A mostly helical protein surface, on which nonpolar side chains lie among charged groups and beside polar loops, poses a problem of balance: a binder must cover the greasy parts without stripping polar atoms of water and leaving them unpaired. Here that surface belonged to a Proteiniclasticum cAMP-binding domain, of the kind found in CRP and in regulatory subunits of cAMP-dependent protein kinases. Every structure and every statement about binding below came from computational prediction, not measurement.

Target sequence: MPNSRKKLHREVSSDFLMRLPIFHGMSENEVLQFISSVHGYYASFDKGEFIGREGEMISGIGVLLNGMASVFKENAAGERHRMAVLNPGDIFGEVAVYTGEHWTASVMAEEPSSVLILPRPQLLHLNDSSGASAVFQINMVKLISRKALKLNQKLEILSMRSLRRKLIRLFQIERKSQKQNPLILPMNREELAEYLQVSRPALSRELTNMKQDRLIDFSRNKFYISDQLAEME

Starting minibinder, 82 residues: MKKIKKKRKRTHEVTLKALEKILETLVEFFEKNKDNPKIKKAIKELLKEVKEKMKKAKDEGINKKFIKKAIKLIKRAEKLLK

A model of the two together, with the target as the first chain:
Amino acid sequence: MPNSRKKLHREVSSDFLMRLPIFHGMSENEVLQFISSVHGYYASFDKGEFIGREGEMISGIGVLLNGMASVFKENAAGERHRMAVLNPGDIFGEVAVYTGEHWTASVMAEEPSSVLILPRPQLLHLNDSSGASAVFQINMVKLISRKALKLNQKLEILSMRSLRRKLIRLFQIERKSQKQNPLILPMNREELAEYLQVSRPALSRELTNMKQDRLIDFSRNKFYISDQLAEME
Amino acid sequence: MKKIKKKRKRTHEVTLKALEKILETLVEFFEKNKDNPKIKKAIKELLKEVKEKMKKAKDEGINKKFIKKAIKLIKRAEKLLK
């Protein structure tokens, strides 16, 4: 039997809620009424507690309000493979809710955390008392479509045959998206190596080689992309 | 190597399935509420957003089967504006 988890009857600042992408374009009253209409609830988690456990039925969409959480999978030996870190404002479980799946990964609080849960049954059968349901659903379409595009881009990058080609494609995508040069990667070297599935030393060596070949210049997470690189196939 | 690429491709496919489901749910919601002025505004916003994203999806080679399904859902929503 799972450990009982008490629901907390705490209100979170409406200013914070209104800034969340899932509530974009909604007034304060619309946000509060929507959360109530779908029977949204707040829950607190101590460090090390599971917010959702792989293989269990998904309760709903989660929104991290405070604290920090990690998303990971465990193998049969109990080894954890971290897939993501969740910060305040991040949502999770949104894909599984709409596909009817169980949690495909575990979500664990890495420090004392609070979460807004939007229950799955109500999300699938939305009622419209103010039009807020339509706005929320449009915001979810925007969120999930951006996620799908990002996943497709990552698949393309990882399909490249060499580290240099992975980097070229990444830089081309980022330059097009950011529309600036130098571009700013939202990843440090360790994170970039993990994203590209290479060792940090191999990444550093290749970046240096590309700089020597005048394809890029860089300082920390700032990257100047040559016109030659931008036009490469 | 092969298993990692297969898991990521499956994750992408599940994400597209979720997107298809919420688009379908949203269009059905619009059809049930077609006379509400707020719904017509929401339909117009959806059409603008989805058409822009669909162009990007085609350019980036996202699953053609999903693209066709999404287009059909968009056309259903467009009929509600007439």
């Amino acid at each position: 039997m799972p450990n009982s988890r008490k629901k907390l009857h705490r209100e979170v600042s409406s200013d914070f809620l209104m800034r969340l992408p899932i509530f974009h374009g909604m007034s304060e009253n619309e946000v509060l009424q929507f959360i109530s209409s779908v029977h949204g609830y707040y829950a607190s988690f101590d460090k090390g507690e599971f917010i959702g456990r792989e293989g269990e039925m998904i309760s709903g969409i989660g929104v991290l309000l405070n604290g920090m959480a990690s998303v990971f999978k465990e193998n049969a030996a109990g080894e954890r493979h971290r897939m993501a870190v969740l910060n305040p404002g991040d949502i999770f479980g949104e894909v599984a809710v709409y596909t009817g799946e169980h949690w495909t990964a575990s979500v664990m609080a890495e420090e004392p955390s609070s979460v807004l849960i939007l229950p799955r049954p109500q999300l699938l059968h939305l009622n419209d008392s103010s039009g807020a349901s339509a706005v929320f659903q449009i915001n979810m379409v925007k969120l999930i479509s951006r996620k799908a595009l990002k996943l497709n881009q990552k698949l393309e990058i990882l399909s490249m045959r060499s580290l240099r080609r992975k980097l070229i494609r990444l830089f081309q995508i980022e330059r097009k998206s950011q529309k600036q040069n130098p571009l700013i990667l939202p990843m440090n070297r360790e994170e970039l190596a993990e994203y590209l599935q290479v060792s940090r030393p191999a990444l550093s060596r290749e970046l240096t080689n590309m700089k020597q070949d005048r394809l890029i210049d860089f300082s920390r997470n700032k990257f100047y992309i040559s016109d030659q690189l931008a036009e490469m196939e | 190597m092969k298993k990692i690429k297969k898991k990521r491709k499956r994750t992408h496919e599940v994400t597209l399935k979720a997107l298809e489901k919420i688009l379908e749910t949203l269009v059905e919601f619009f059809e049930k509420n077609k006379d509400n002025p707020k719904i017509k505004k929401a339909i117009k916003e959806l059409l603008k957003e989805v058409k822009e994203k669909m162009k990007k999806a085609k350019d980036e080679g996202i699953n053609k089967k999903f693209i066709k399904k999404a287009i059909k859902l968009i056309k259903r929503a467009e009929k509600l504006l007439k």

The starting design, the initial baseline, laid its first helix along target residues including V95, Y98, V141 and L155, while its second helix met target I138 and K142. Each design was made from the baseline of the moment and compared with it. All mutations refer to the binder.

K34P+E49Y changed a loop lysine with no lasting target contact and a second-helix glutamate that rested against target K142. The design scored above the start and became the baseline. Y49 lay against target V141, K142 and S145, plausibly because a ring covers nonpolar surface better than a carboxylate does. P34 stayed off the target. The pose also shifted, bringing binder I4 onto target L155, L158 and S159 and ending a like-charge approach of binder R8 to target K154, so the gain could not be assigned to one mutation.

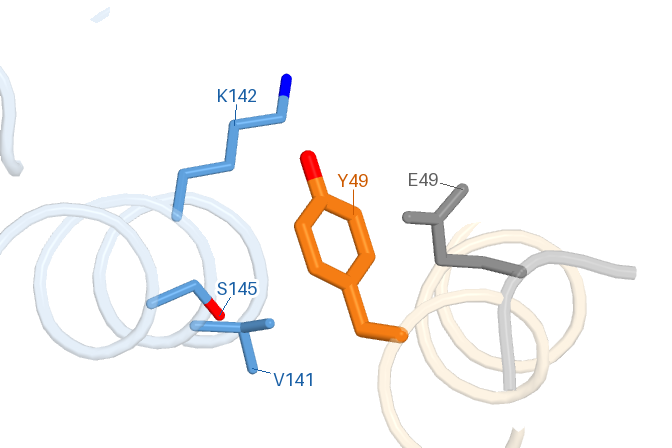
E49Y beside target V141, K142 and S145, with the old binder laid onto the new pose; in the close-ups, old side chains are gray, new ones orange and target residues blue. Only one of the repeated predictions is pictured each time, with dashes for its possible hydrogen bonds; some don't hold up in repeat predictions, and the text doesn't count them.

E45L replaced a second-helix glutamate that touched target I138 and formed a salt bridge with target K142. It was computed to be unfavorable. Leucine kept the I138 contact but could not pair with the lysine, and the lost salt bridge was the likely cost.

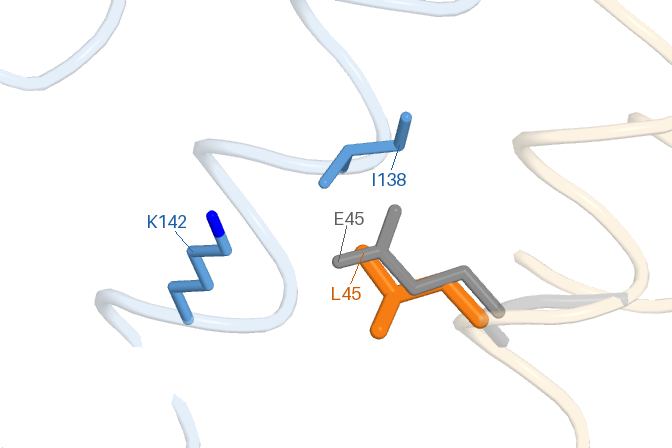
E45L with target I138 and K142.

A18W+A42I enlarged two alanines. A18, in the first helix, grazed target Y98, T99 and I144, while A42, in the second, sat against target A134 and I138. The pair scored far below the baseline. No reliable binding arrangement emerged, so new contacts could not be read. Crowding at either position was a possible cause.

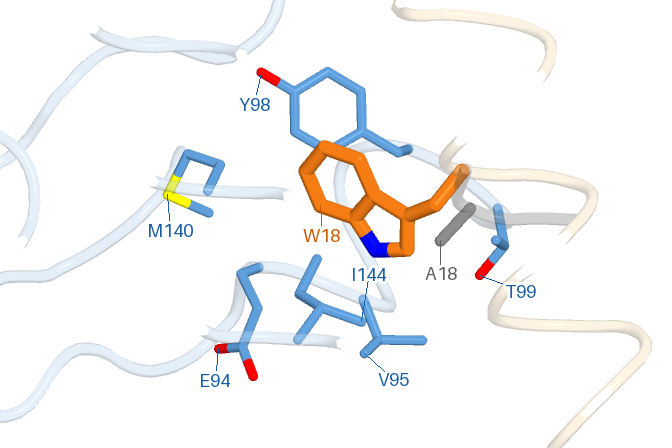
A18W with target V95, Y98, T99 and I144.

K21D reversed the charge of a first-helix lysine that lay along target Y98 and L124. A much weaker binder was expected, and the complex could not be modelled with confidence. Lysine's long hydrocarbon stem can rest on aromatic and aliphatic groups, whereas aspartate would bring a charge close to them and is also a poorer helix former.

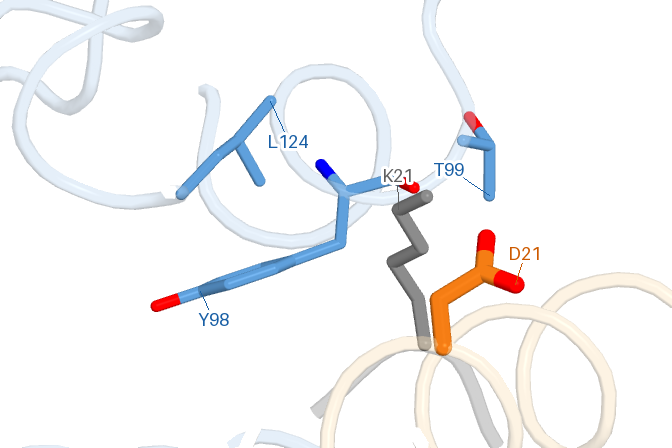
K21D with target Y98, T99 and L124.

A18H changed only the alanine that lightly brushed target Y98, T99 and I144. This was computed to be strongly unfavorable, again leaving the binder's placement uncertain. Both rings tried here had accompanied the same failure, which suggested that the helix passed too close to the target to admit a large side chain.

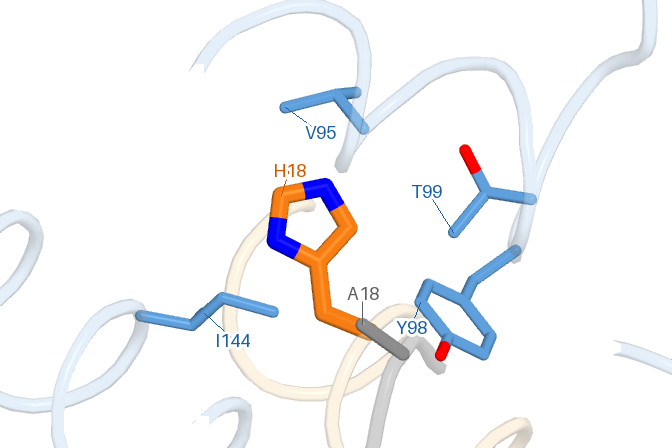
A18H with target V95, Y98, T99 and I144.

T25N altered a first-helix threonine in contact with target L124 and L126. The design scored far below the baseline. Asparagine retained only L126, and although binder T11 gained target A148, binder L19 lost target I144 and binder K21 lost target Y98. In these surroundings, a polar amide may have seated the helix less well than threonine with its methyl group.

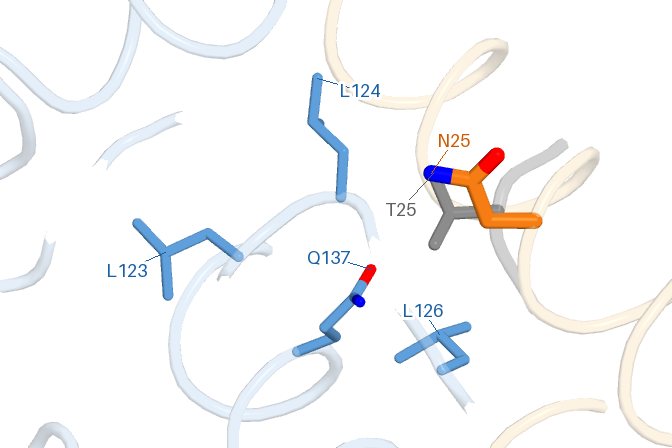
T25N with target L123, L124, L126 and Q137.

T25S removed just that methyl group from the threonine lying against target L124 and L126. The result was expected to be a weaker binder. Serine made a hydrogen bond to the backbone of target L124 but gave up the nonpolar contact with both leucines, apparently a poor exchange.

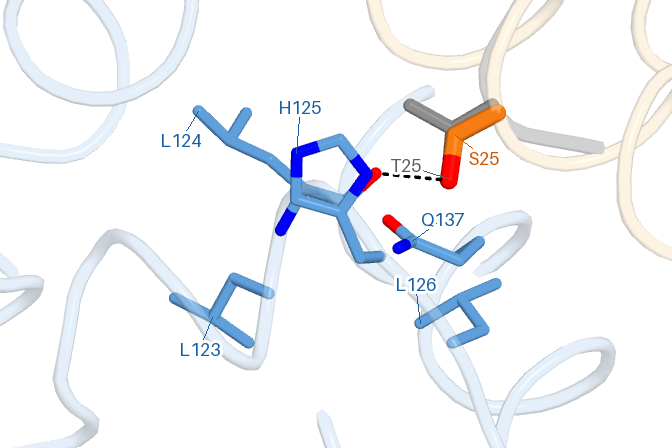
T25S with target L124, H125 and L126.

M1R replaced the N-terminal methionine, which touched target S159. It scored about level with the baseline and was not kept. The arginine came near the like charge of target R161, while binder T11 picked up target N152. A chain end can probably move enough to soften such repulsion.

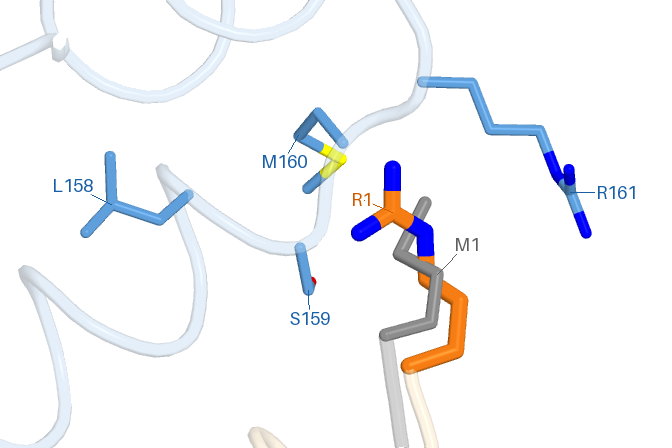
M1R with target S159 and R161.

I4Y put an aromatic ring near the start of the first helix, where isoleucine had touched target L155, L158 and S159. The mutation was computed to be favorable and joined the baseline. Y4 lay against L158 and S159, and binder T11 gained target N152. A broad ring with a polar tip may have suited this border between leucine and serine, though the contacts alone did not clearly explain the gain.

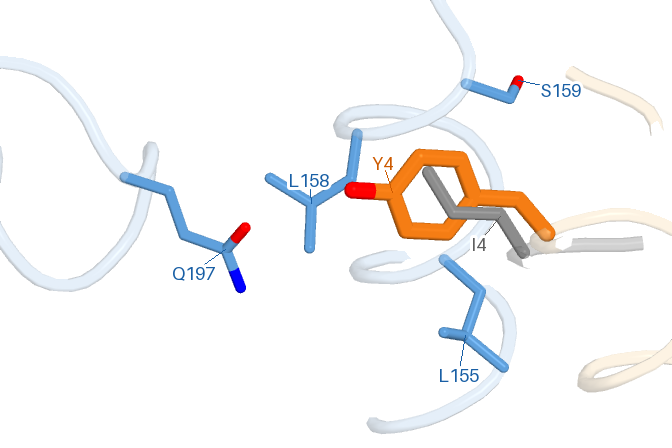
I4Y with target L155, L158, S159 and Q197.

R8K+K32W changed both ends of the first helix: R8 rested on target L155, and K32 had no persistent partner on the target. The combination scored far below the baseline. K8 touched target N152 and L155, and W32 found no steady contact. Binder K17 lost its hydrogen bond to the target T99 backbone, and binder A42 lost target I138. These distant losses hinted at poorer seating, but did not reveal which mutation was responsible.

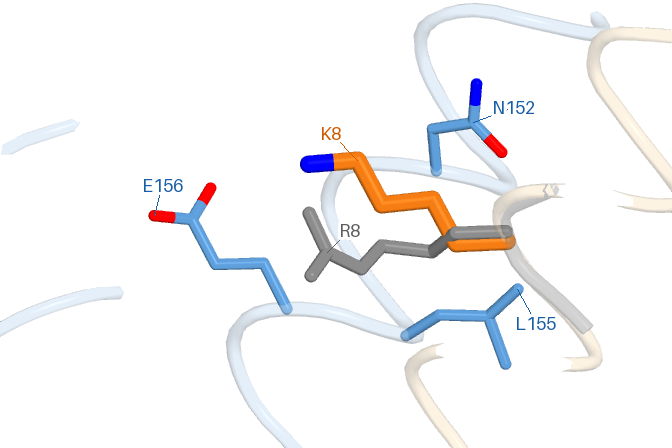
R8K with target N152, L155 and E156.

K21P+I22V altered neighbors in the middle of the first helix, where K21 touched target Y98 and L124, and I22 touched target Y98, Q137 and V141. This design was expected to bind much more weakly. V22 kept the same partners, P21 kept only Y98, and the pose shifted, taking binder K17 off target T99 and binder T11 off target N152. Proline interrupts helical hydrogen bonding and was the likelier culprit, although neither mutation was tried alone.

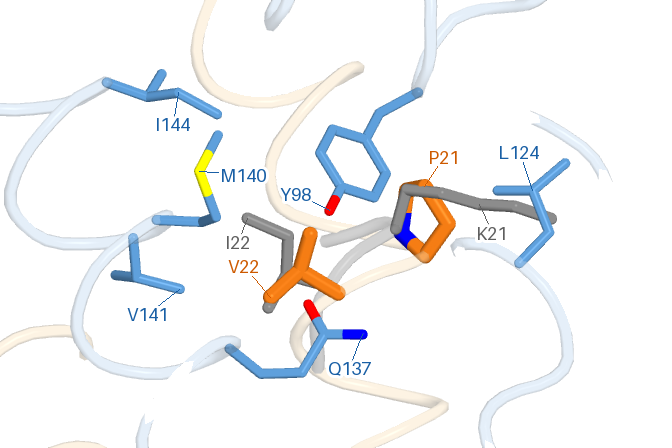
K21P+I22V with target Y98, L124, Q137 and V141.

T25N+F29Q introduced amides in place of the threonine on target L124 and L126 and a first-helix phenylalanine on target L126, N127 and D128. The computed effect was roughly neutral, and the baseline stayed. N25 made only glancing contacts, but Q29 touched L126 and hydrogen-bonded to target S133 and Q137, while binder N36 bonded to the target S130 backbone. These bonds may have offset the penalty seen earlier with T25N, although the baseline had also acquired Y4. Either way, the cost of asparagine depended on context.

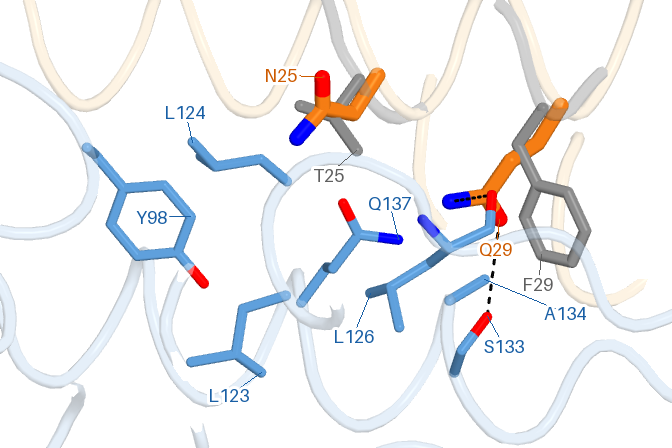
T25N+F29Q with target L124, L126, S133 and Q137.

K38R changed a second-helix lysine that formed a salt bridge with target E30 and touched target G131. The design scored above the baseline and replaced it. Arginine preserved both interactions and also reached target A132, while binder M1 touched target S159. The longer side chain and flat guanidinium group probably covered more of this surface without sacrificing the charge pair.

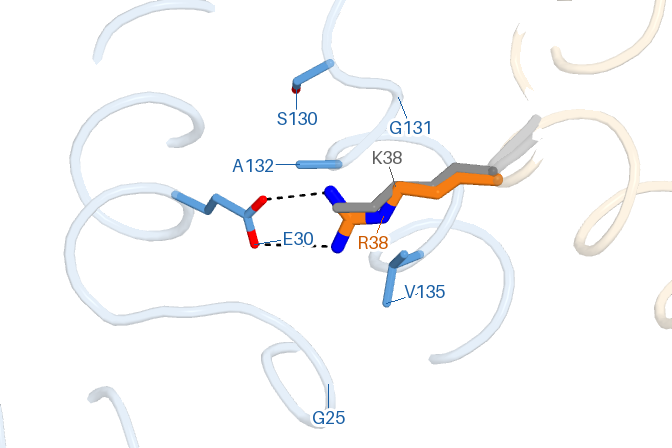
K38R with target E30, G131 and A132.

Y4W+F29M exchanged two aromatics. Y4 now lay against target L155, L158 and S159, and F29 spanned target L126, N127, D128, G131 and A134. Together the mutations were computed to be unfavorable. W4 kept the tyrosine's partners and added a hydrogen bond to the L158 backbone, while M29 touched target L126, S133 and A134. Elsewhere, binder M1, T11 and T25 lost target S159, A148 and L124, respectively. Those losses may have outweighed the gains, but the two mutations could not be separated.

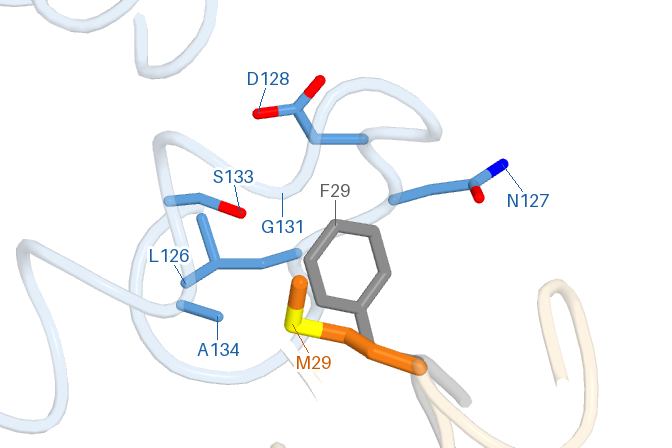
F29M with target L126, N127, D128, S133 and A134.

F29A removed the ring that stretched across target L126, N127, D128, G131 and A134. It scored essentially the same as the baseline and was not carried forward. Alanine touched only L126, so the ring's wider footprint on this largely polar stretch apparently added little to predicted binding.

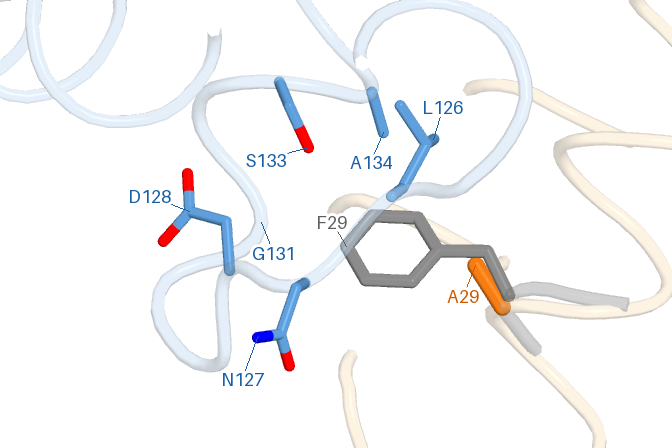
F29A with target L126, N127, D128, G131 and A134.

R8F+E28V made two charged first-helix positions nonpolar: R8, on target L155, and E28, which just reached target L124 and H125. A weaker binder was expected. F8 touched target K154 and L155, and V28 had no stable contact. The pose shifted, with binder M1 and Y4 leaving target S159 for Q197 and Y4 also losing L155. The new ring may have displaced this end of the helix, though a role for E28V remained possible.

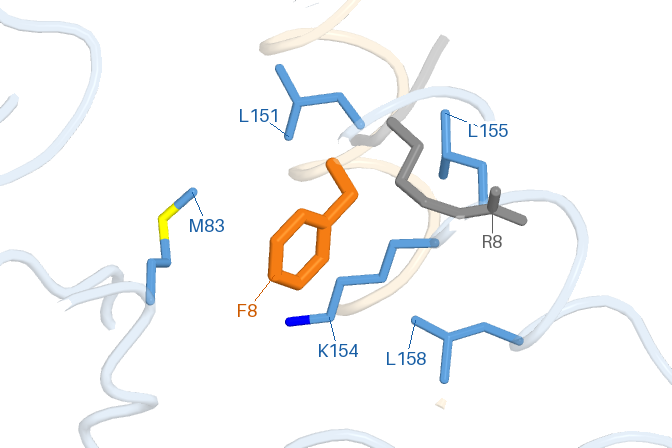
R8F with target L151, K154, L155 and L158, with the old binder laid onto the new pose.

N36H+L46G changed a loop asparagine that hydrogen-bonded to the target S129 backbone and a second-helix leucine that rested on target V141. The pair was computed to be highly unfavorable. H36 only skimmed target S129 and G131, and G46 merely brushed target I138. Farther away, binder Y4 lost target L155 and L158, and binder R8 again approached target K154. The missing hydrogen bond, the lost nonpolar contact and glycine's tendency to loosen a helix could each have contributed.

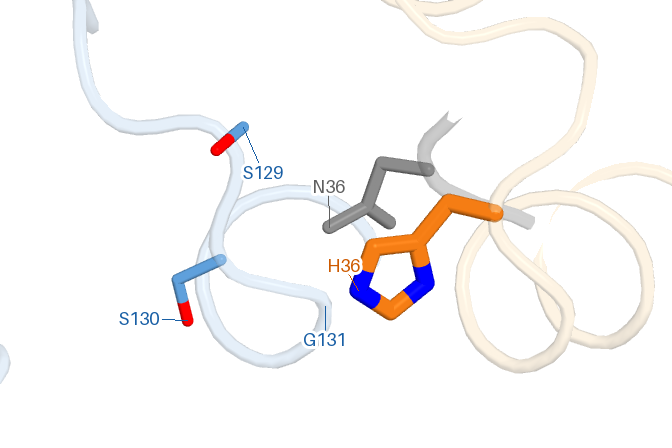
N36H with target S129, S130 and G131.

L19F+V50M enlarged a first-helix leucine on target V141 and a second-helix valine without a regular target contact. The design was expected to be a stronger binder and became the baseline. F19 reached target I144 as well as V141, while M50 stayed clear of the target. Binder R38 gained a hydrogen bond to the target S130 backbone, and binder T15 lost target A148. Fuller coverage of the nonpolar patch was a plausible explanation, but M50 could have helped indirectly.

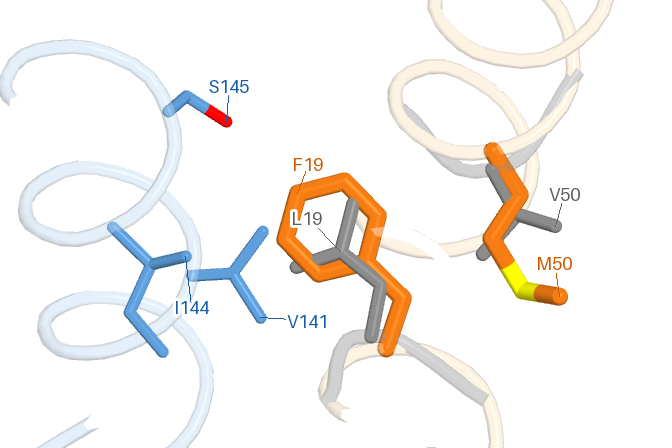
L19F+V50M with target V141, I144 and S145.

That design was the best overall. Carrying I4Y+L19F+K34P+K38R+E49Y+V50M, it scored far above the start, and its interface was predicted with confidence.

Final sequence: MKKYKKKRKRTHEVTLKAFEKILETLVEFFEKNPDNPRIKKAIKELLKYMKEKMKKAKDEGINKKFIKKAIKLIKRAEKLLK

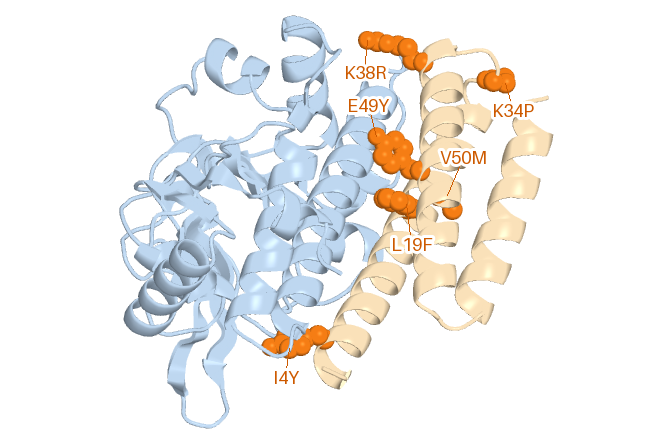
The whole final complex, with the target pale blue, the binder pale orange and side chains that differ from the start shown as orange spheres.

The predictions favored nonpolar cover around target V141, supplied by binder F19, I22, L46 and Y49, although none of these was tested singly. They favored charge pairs beside that patch and at the edge of the site: glutamate at binder 45 for target K142, and arginine at binder 38 for target E30. Tyrosine was preferred to isoleucine at binder 4, against target L155, L158 and S159. Near target Y98 and L124, the preferred binder residues were a small alanine at 18, a long lysine at 21 and threonine at 25, while positions 1 and 29 were tolerant.

The predictions argued against rings at binder 18, aspartate at 21, leucine at 45, and serine or uncompensated asparagine at 25. With less certainty, because the mutations came in pairs, they also discouraged proline or glycine within the contacting helices and replacement of binder R8 or N36.